The binder covered a patch made of a helix face, a neighbouring loop and the start of a strand on the lumazine-binding protein from Stappia indica (the sequence may be one domain of it). All structures and binding changes described here came from computational prediction, with nothing measured in the lab.

Target sequence: MSAQLQESYRQVAAAAEAYAIAFHQGDTDELGRLFLPDCKLQFVEDGALRCFAASDWIDLVGSRASAAEQGHAPDFRLASLELAGPDCAAVTIEMTSPPNRFRDVLHLLRIDGTWRIVAKAFHRDLAG

Starting binder, a 112-residue nanobody: EVQLVESGGGLVQAGGSLRLSCVASGITDFNYNHAWYRQPPGNERDWVATIGLYVTAYADSVKGRFTVSRDNAKNTLYLQMNSLEPEDTATYYCWDQNRSIWGQGTLVTVSS

Backbone model:
């Protein structure tokens, strides 16, 4: 694996993990840095598509107690990471934020030297 | 079979430093999420720090004073503890999140 490819993998993994930590802590400033403003978060509920703008979702995260404030440790795992060239990646990351367990599929692009989350689709279960 | 063994605990004066180690045996990879927890006398086990592949996170009570790190070649997790306070007195445990395995713990006592 070339040094450039290894560095891209590291940077994408770090961005995905930074997202998991920011969500755990309710860190809306960091979430705003990681997501593009127009990023859509999409999932299926009762057979229907649901869609949020990242900004609205970040506001919701900030409006309630975080998992960290509730005394939970961070609980996340990178399930897969695929580089699609020097500026495009896909990541699956699993996170538990009680009572929910999330399986997020993230698309990231490298824009002006920084990897940003540009799309998120996810599945939500009850933890445990 | 995987086992985690902590070491480096002991008695230290307030303001002092200690470095804890957690050595894993029976593992062929050590680059998954690991954490340190601590259990103060008579209390529940509290989260202290987590290390992922490339990022770290800390409980507010230790942020700026403690640093978690990992040496994958040695299958060893570290916790550097600086500016220790009596409230840091606890048994410290390492945690392998991927395997749901705890170490046996190492006692840290901070005297005033």
């Amino acid at each position: 694996m070339s040094a450039q490819l290894q560095e891209s993998y590291r940077q994408v993994a770090a961005a995905a993990e930074a997202y998991a930590i920011a969500f755990h802590q309710g860190d809306t400033d960091e979430l705003g840095r990681l997501f593009l403003p127009d990023c859509k978060l999409q999932f299926v509920e009762d057979g229907a598509l649901r869609c949020f703008a990242a900004s609205d979702w970040i506001d919701l995260v900030g409006s309630r107690a975080s998992a960290a404030e509730q005394g939970h440790a961070p609980d996340f795992r990178l399930a897969s990471l695929e580089l699609a060239g020097p500026d495009c990646a896909a990541v699956t990351i699993e996170m538990t934020s009680p009572p929910n367990r999330f399986r997020d599929v993230l698309h990231l692009l490298r824009i002006d030297g920084t990897w940003r989350i540009v799309a998120k689709a996810f599945h939500r279960d009850l933890a445990g | 079979e995987v086992q985690l063994v902590e070491s480096g605990g002991g008695l230290v004066q307030a303001g002092g430093s200690l470095r804890l180690s957690c050595v894993a045996s029976g593992i062929t990879d050590f680059n998954y999420n690991h954490a340190w927890y601590r259990q103060p006398p008579g209390n529940e086990r509290d989260w202290v720090a987590t290390i992922g592949l490339y990022v770290t996170a800390y409980a507010d009570s230790v942020k700026g004073r403690f640093t978690v790190s990992r040496d994958n070649a040695k299958n060893t997790l570290y916790l550097q503890m600086n500016s220790l306070e009596p409230e840091d007195t606890a048994t410290y445990y390492c945690w392998d999140q991927n395997r749901s395995i705890w170490g046996q713990g190492t006692l840290v006592t901070v005297s005033s």

Numbering runs sequentially along each chain and follows no antibody scheme. Initially, the binder's CDR2 backbone at Leu53, Tyr54 and Val55 hydrogen-bonded to Glu17 on the target helix. Framework Trp47 lay against target His24, Ala73 and Pro74, while CDR1 and CDR3 reached target Phe76.

Trial 1 changed Ala57 to Asp and Tyr58 to Arg in CDR2. Predicted affinity decreased sharply against the reference, meaning the best design so far, here the starting one. Ala57 had rested on target Ile21, and Tyr58 had grazed target Gln25. The variant could not be placed reliably on the target. A carboxylate beside hydrophobic Ile21 was a plausible cause, though neither replacement was tested alone.

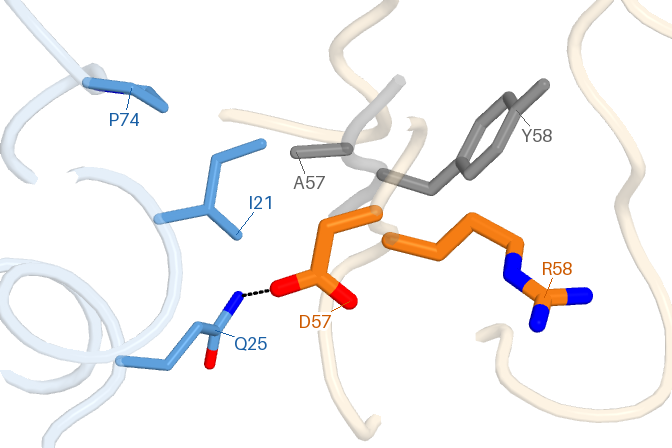
Ala57 to Asp and Tyr58 to Arg near target Ile21, Gln25 and Pro74, with old side chains gray, new ones orange and target residues blue. The close-ups each come from a single predicted structure, whose polar contacts are dashed; the text follows the consensus of the predictions, so the two can differ.

Trial 2 took Gly52 to Ile and Tyr54 to Val, also in CDR2, and predicted binding was greatly reduced. Tyr54 had covered target Arg10, Ala13 and Ala14, while Gly52 had skimmed target Glu17 and Phe76. No dependable binding mode emerged. Alanines leave a fairly flat helix surface that suits an aromatic ring, and valine probably could not span it.

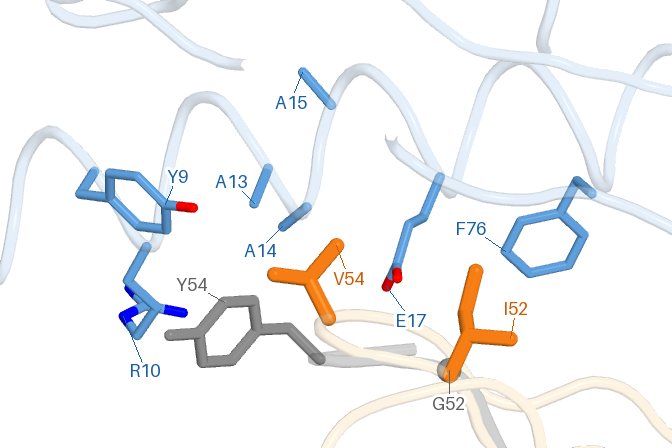
Gly52 to Ile and Tyr54 to Val, overlaid on the reference pose near target Ala13, Ala14, Glu17 and Phe76.

With Leu53 to Met and Tyr54 to His in trial 3, predicted affinity decreased steeply. Leu53 had leaned on target Glu17, and both positions had bonded to it through their backbone. The variant's placement was uncertain. Histidine keeps a ring, but a smaller, more polar one that may have covered the helix poorly.

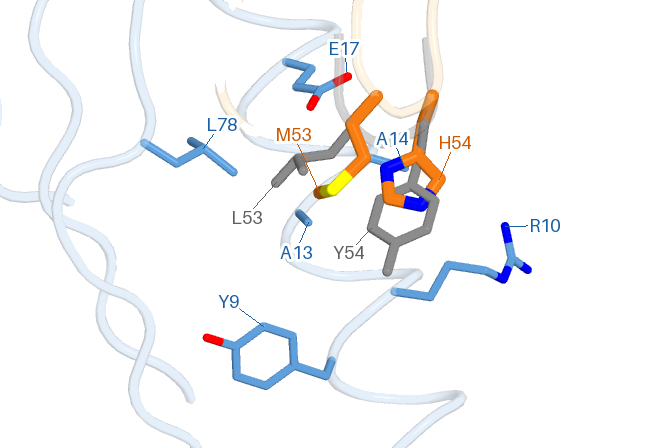
Leu53 to Met and Tyr54 to His beside target Arg10, Ala13, Ala14 and Glu17.

Trial 4 combined Thr50 to Gly, Tyr54 to Asp, Val55 to Gln and Ala57 to Pro, and predicted binding was heavily reduced. These CDR2 residues had touched target Pro74, the alanine patch, Glu17 and Ile21, respectively. No trustworthy pose remained. Asp54 may have been repelled by target Glu17, but too much changed to assign blame.

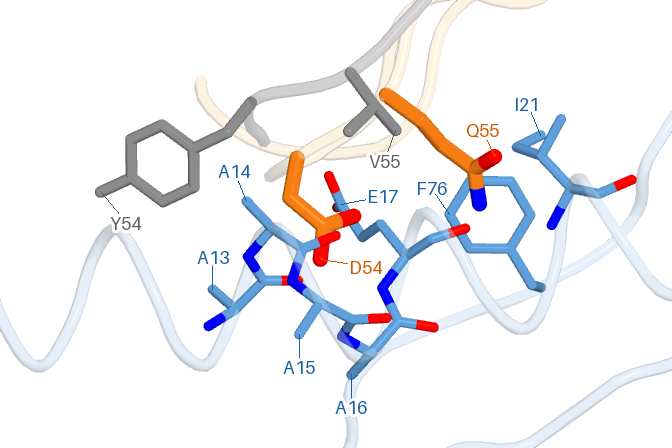
Tyr54 to Asp and Val55 to Gln, overlaid on the reference pose near target Ala13, Ala14, Glu17 and Ile21.

Trial 5 changed Asn33 to Leu in CDR1 and Gly52 to Ala in CDR2, and predicted affinity increased. Position 33 gave up a hydrogen bond to the backbone of target Phe76 but still packed against that residue, and Ala52 now did too. Binder Lys63 and Asn98 gained hydrogen bonds to target Gln25 and Arg77, respectively. Nonpolar neighbours likely suited the phenyl ring. Both replacements were kept in the new reference.

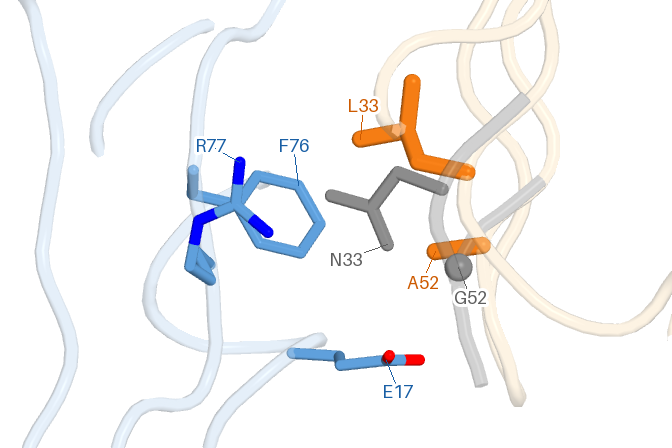
Asn33 to Leu and Gly52 to Ala with target Glu17, Phe76 and Arg77.

In trial 6, Ala52 to Lys and Val55 to Asn greatly reduced predicted binding. Lys52 lay against target Glu17 and Phe76, and Asn55 added hydrogen bonds to target Glu17 and the Ala14 backbone. However, binder Leu33 and Gln97 lost their hold on Phe76, Asn98 lost its bond to Arg77, and binder Asp60 came near the like-charged target Glu69. The extra helix contacts apparently did not repay the disruption elsewhere.

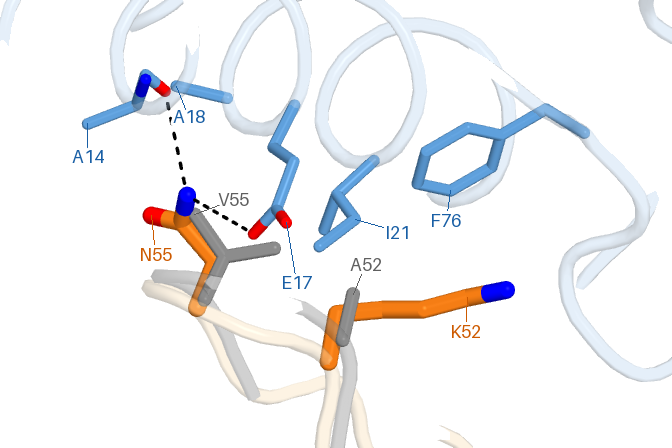
Ala52 to Lys and Val55 to Asn among target Ala14, Glu17, Ile21 and Phe76.

Trial 7 brought Tyr32 to Val in CDR1 together with Ala52 to Lys, Tyr54 to Ile and Thr56 to Leu in CDR2. The decrease in predicted affinity was large. In the reference, Tyr32 had hydrogen-bonded to the backbone of target Phe76 and Leu78, and Thr56 had only brushed target Ile21. The variant had no convincing pose, leaving the long side chain at 52 and the missing ring at 54 as unproven suspects.

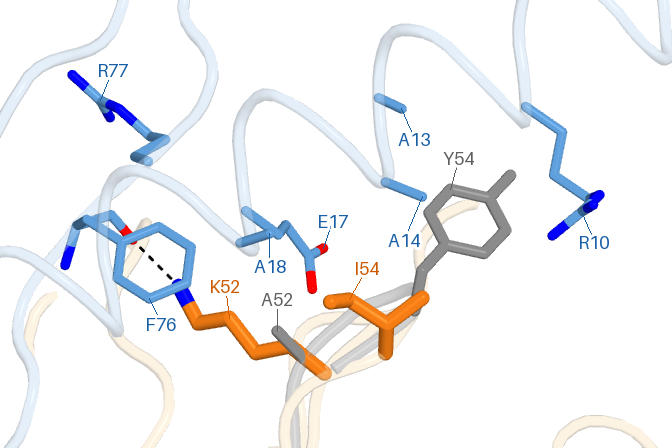
Tyr54 to Ile and Ala52 to Lys near target Arg10, Ala13, Ala14, Glu17 and Phe76.

Trial 8 changed Leu53 to Gln and Val55 to Ala in CDR2, plus Gln97 to Asn in CDR3. Predicted binding was improved. Positions 53 and 55 stopped packing on the helix, but both made backbone hydrogen bonds to target Glu17, and Tyr54 now packed on it as well. Asn97 bonded to target Asp75, whereas Gln97 had bonded to the Phe76 backbone. Binder Leu33 gained contact with Asp75 and Trp47 with target His72, although Asn98 lost its bond to Arg77. Less bulk at 55 and 97 may have let the binder settle better. All three replacements entered the reference.

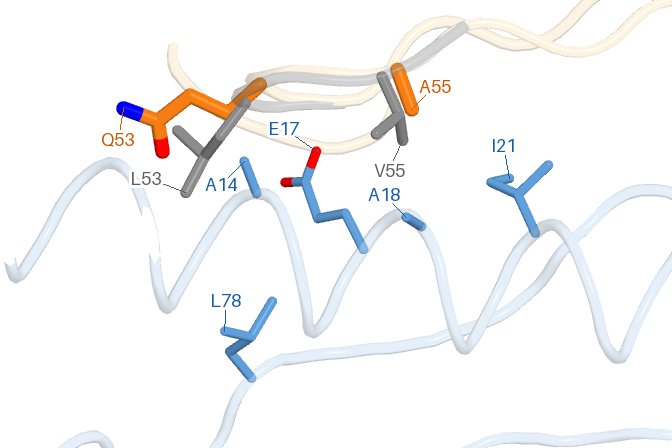
Leu53 to Gln and Val55 to Ala beside target Ala14, Glu17, Ala18 and Ile21.

Trial 9 made three CDR2 replacements, Thr50 to Tyr, Ala52 to His and Ala57 to His, and predicted affinity decreased sharply. The small originals had fitted against target Pro74, Phe76 and Ile21, respectively. No reliable complex was predicted, possibly because there was too little room for rings.

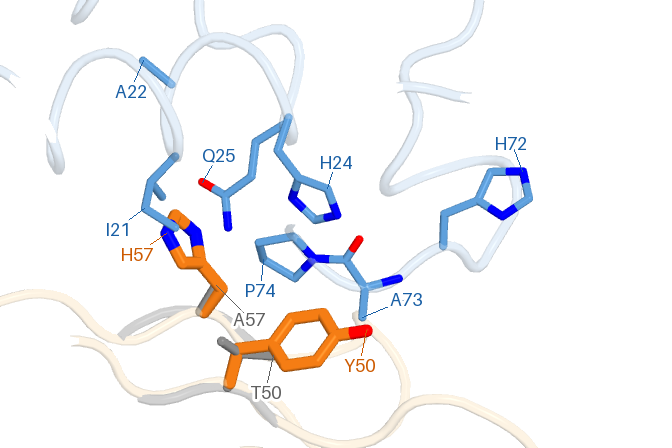
Thr50 to Tyr and Ala57 to His, overlaid on the reference pose near target Ile21, His24 and Pro74.

After Tyr32 to Leu, Tyr54 to Ser and Ala55 to Phe in trial 10, predicted binding was strongly reduced. Tyr32 no longer had a persistent target contact in the reference, which pointed toward the other two positions. Serine probably could not replace the ring on the helix, and Phe55 may have crowded target Glu17, but the pose was too uncertain to tell.

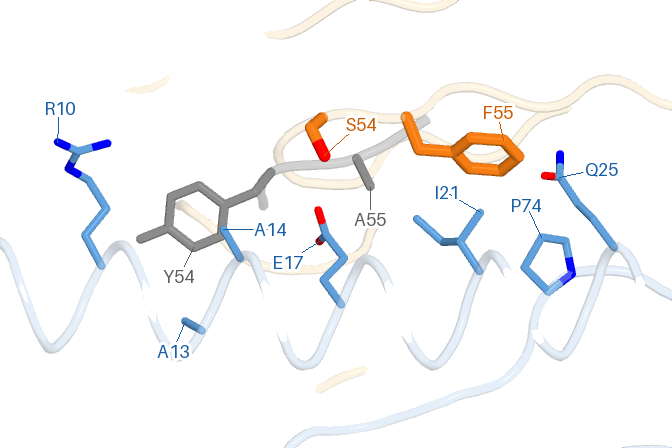
Tyr54 to Ser and Ala55 to Phe with target Ala13, Ala14, Glu17 and Ile21.

Trial 11 paired Tyr32 to Asp in CDR1 with Ser100 to Lys in CDR3, and predicted affinity increased. Position 32 made no stable contact before or after, and Lys100 only just reached target Asp75. Attraction between those opposite charges may have helped, but the contacts explained little. This variant became the reference.

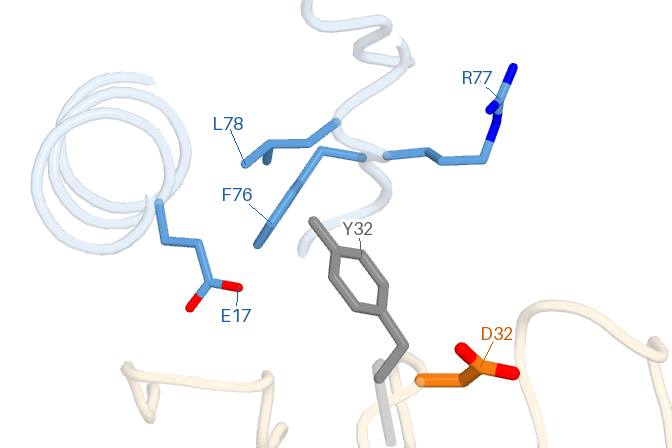
Tyr32 to Asp with target Glu17, Phe76, Arg77 and Leu78.

In trial 12, Phe30 to Pro and His34 to Leu in CDR1 left predicted binding essentially unchanged. Neither position consistently touched the target in either form, and the reference stayed as it was.

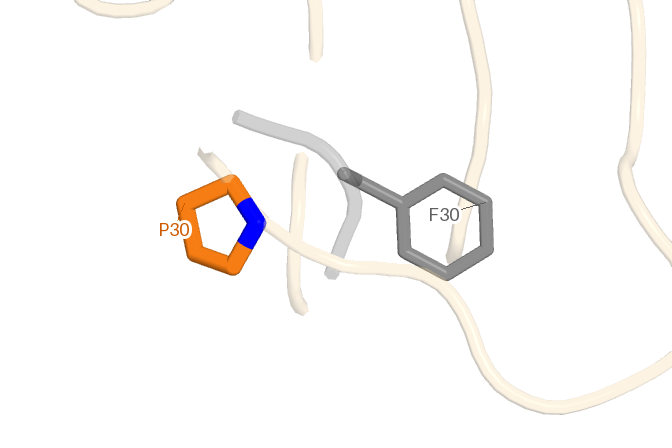
Phe30 to Pro, with the old binder overlaid on the new pose and no target residue close enough to draw.

Trial 13 combined Leu33 to Phe, Tyr54 to Arg, Ala55 to Gly and Asn97 to Glu, and predicted affinity decreased greatly. Leu33 and Asn97 had engaged the target's Asp75 and Phe76 region, and the other two had held the helix. The variant found no clear position. Charge repulsion was a possibility, with Arg54 near target Arg10 and Glu97 near target Asp75.

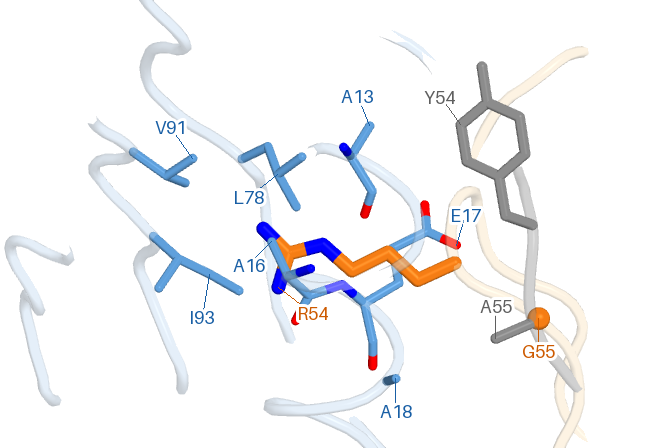
Tyr54 to Arg and Ala55 to Gly, overlaid on the reference pose near target Ala13, Glu17 and Leu78.

Trial 14 changed Asp29 to Pro, Phe30 to Pro, Asn31 to Thr and His34 to Leu, all in CDR1. Predicted binding was improved. None of these positions had a lasting target contact before or after, so contacts did not explain the gain. Since the replacements at 30 and 34 had been neutral as a pair, those at 29 or 31 presumably contributed, perhaps by restricting the loop's shape along with Pro30. All four were carried into the reference.

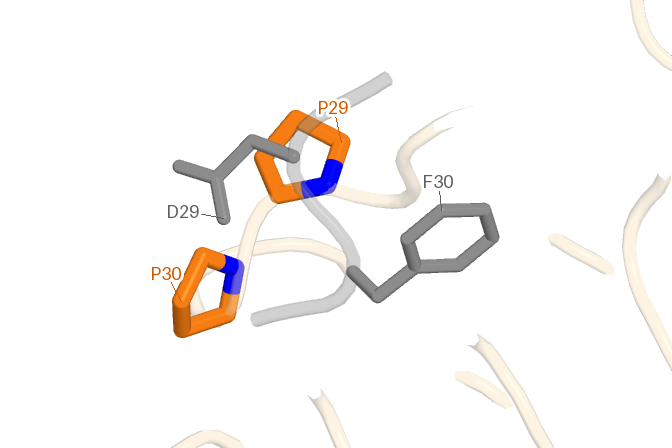
Asp29 to Pro and Phe30 to Pro, with no target residue close enough to draw.

With Ala55 to Val, Tyr58 to Phe and Asn97 to Asp in trial 15, predicted affinity decreased steeply. Ala55 had bonded to target Glu17, Tyr58 had lightly touched target Gln25, and Asn97 had bonded to target Asp75. The variant could not be positioned reliably. Valine at 55 had been tolerated in earlier references, so the likelier problem was swapping an amide for a carboxylate opposite Asp75.

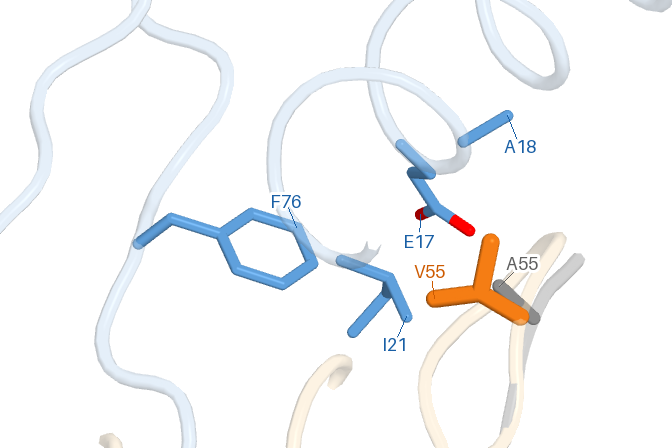
Ala55 to Val, overlaid on the reference pose near target Glu17, Ala18 and Ile21.

Trial 16 took Gln53 to Glu and Ala55 to Ser, and predicted binding was about unchanged. Both backbone bonds to target Glu17 survived, and Ser55 added another hydrogen bond to it. Meanwhile, Glu53 put a like charge nearby and binder Ala52 lost its packing on target Phe76. These effects may have cancelled, and the reference was retained.

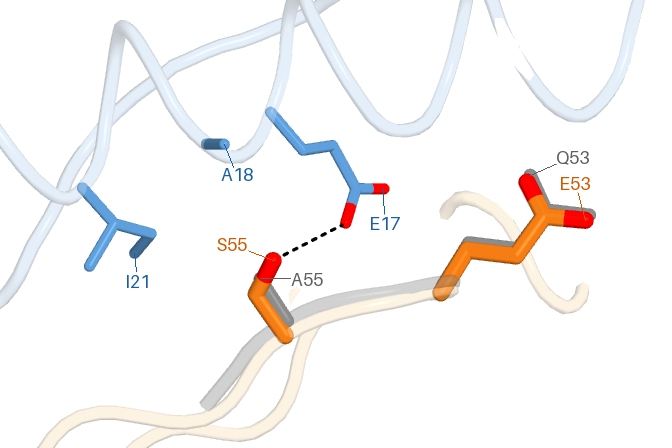
Gln53 to Glu and Ala55 to Ser beside target Glu17, Ala18 and Ile21.

Trial 17 changed Thr50 to Leu, Ala52 to Arg and Tyr54 to Lys, and predicted binding was severely reduced. The originals had packed against target Pro74, Phe76 and the helix, respectively, and no credible pose remained. Although target Glu17 offered an opposite charge, the long basic side chains probably fitted this surface poorly.

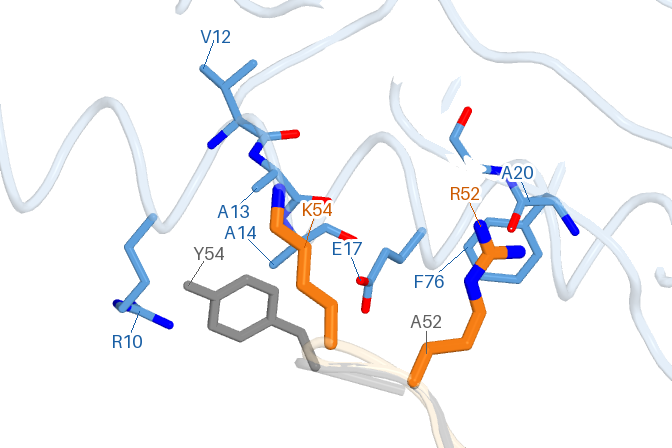
Tyr54 to Lys and Ala52 to Arg, overlaid on the reference pose near target Arg10, Ala13, Glu17 and Phe76.

The best design overall came from trial 14 and carried the replacements of trials 5, 8, 11 and 14. Its predicted binding was greatly improved over the start, and its interface was modelled with confidence.

Final sequence: EVQLVESGGGLVQAGGSLRLSCVASGITPPTDLLAWYRQPPGNERDWVATIAQYATAYADSVKGRFTVSRDNAKNTLYLQMNSLEPEDTATYYCWDNNRKIWGQGTLVTVSS

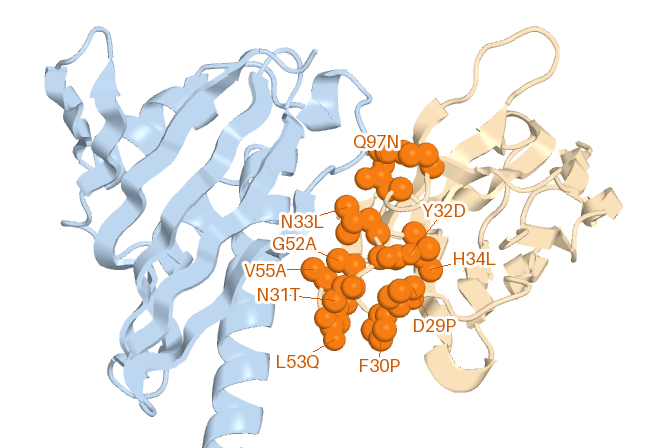
The whole final complex, with the target pale blue, the binder pale orange and side chains that differ from the start as orange spheres.

On the target helix, the predictions favored backbone hydrogen bonds from binder positions 53 to 55 to Glu17, with binder Tyr54 spread over Arg10, Ala13 and Ala14. Every variant lacking that tyrosine fared far worse, though each also carried other replacements. Small binder residues were favored around it: Thr50 on target Pro74, Ala52 on Phe76, Ala or Ser at 55, and Ala57 on Ile21.

Across the rest of the site, the preferred design had nonpolar Leu33 on target Phe76 and the neutral amide of Asn97 on target Asp75. Framework Trp47 lay on the target's loop and His24, and Lys63 bonded to its Gln25, although neither was varied. CDR1 positions outside the interface left room for gains. The predictions argued against combinations that removed Tyr54, put bulky or charged side chains at 50, 52 or 57, or placed an acid at 97.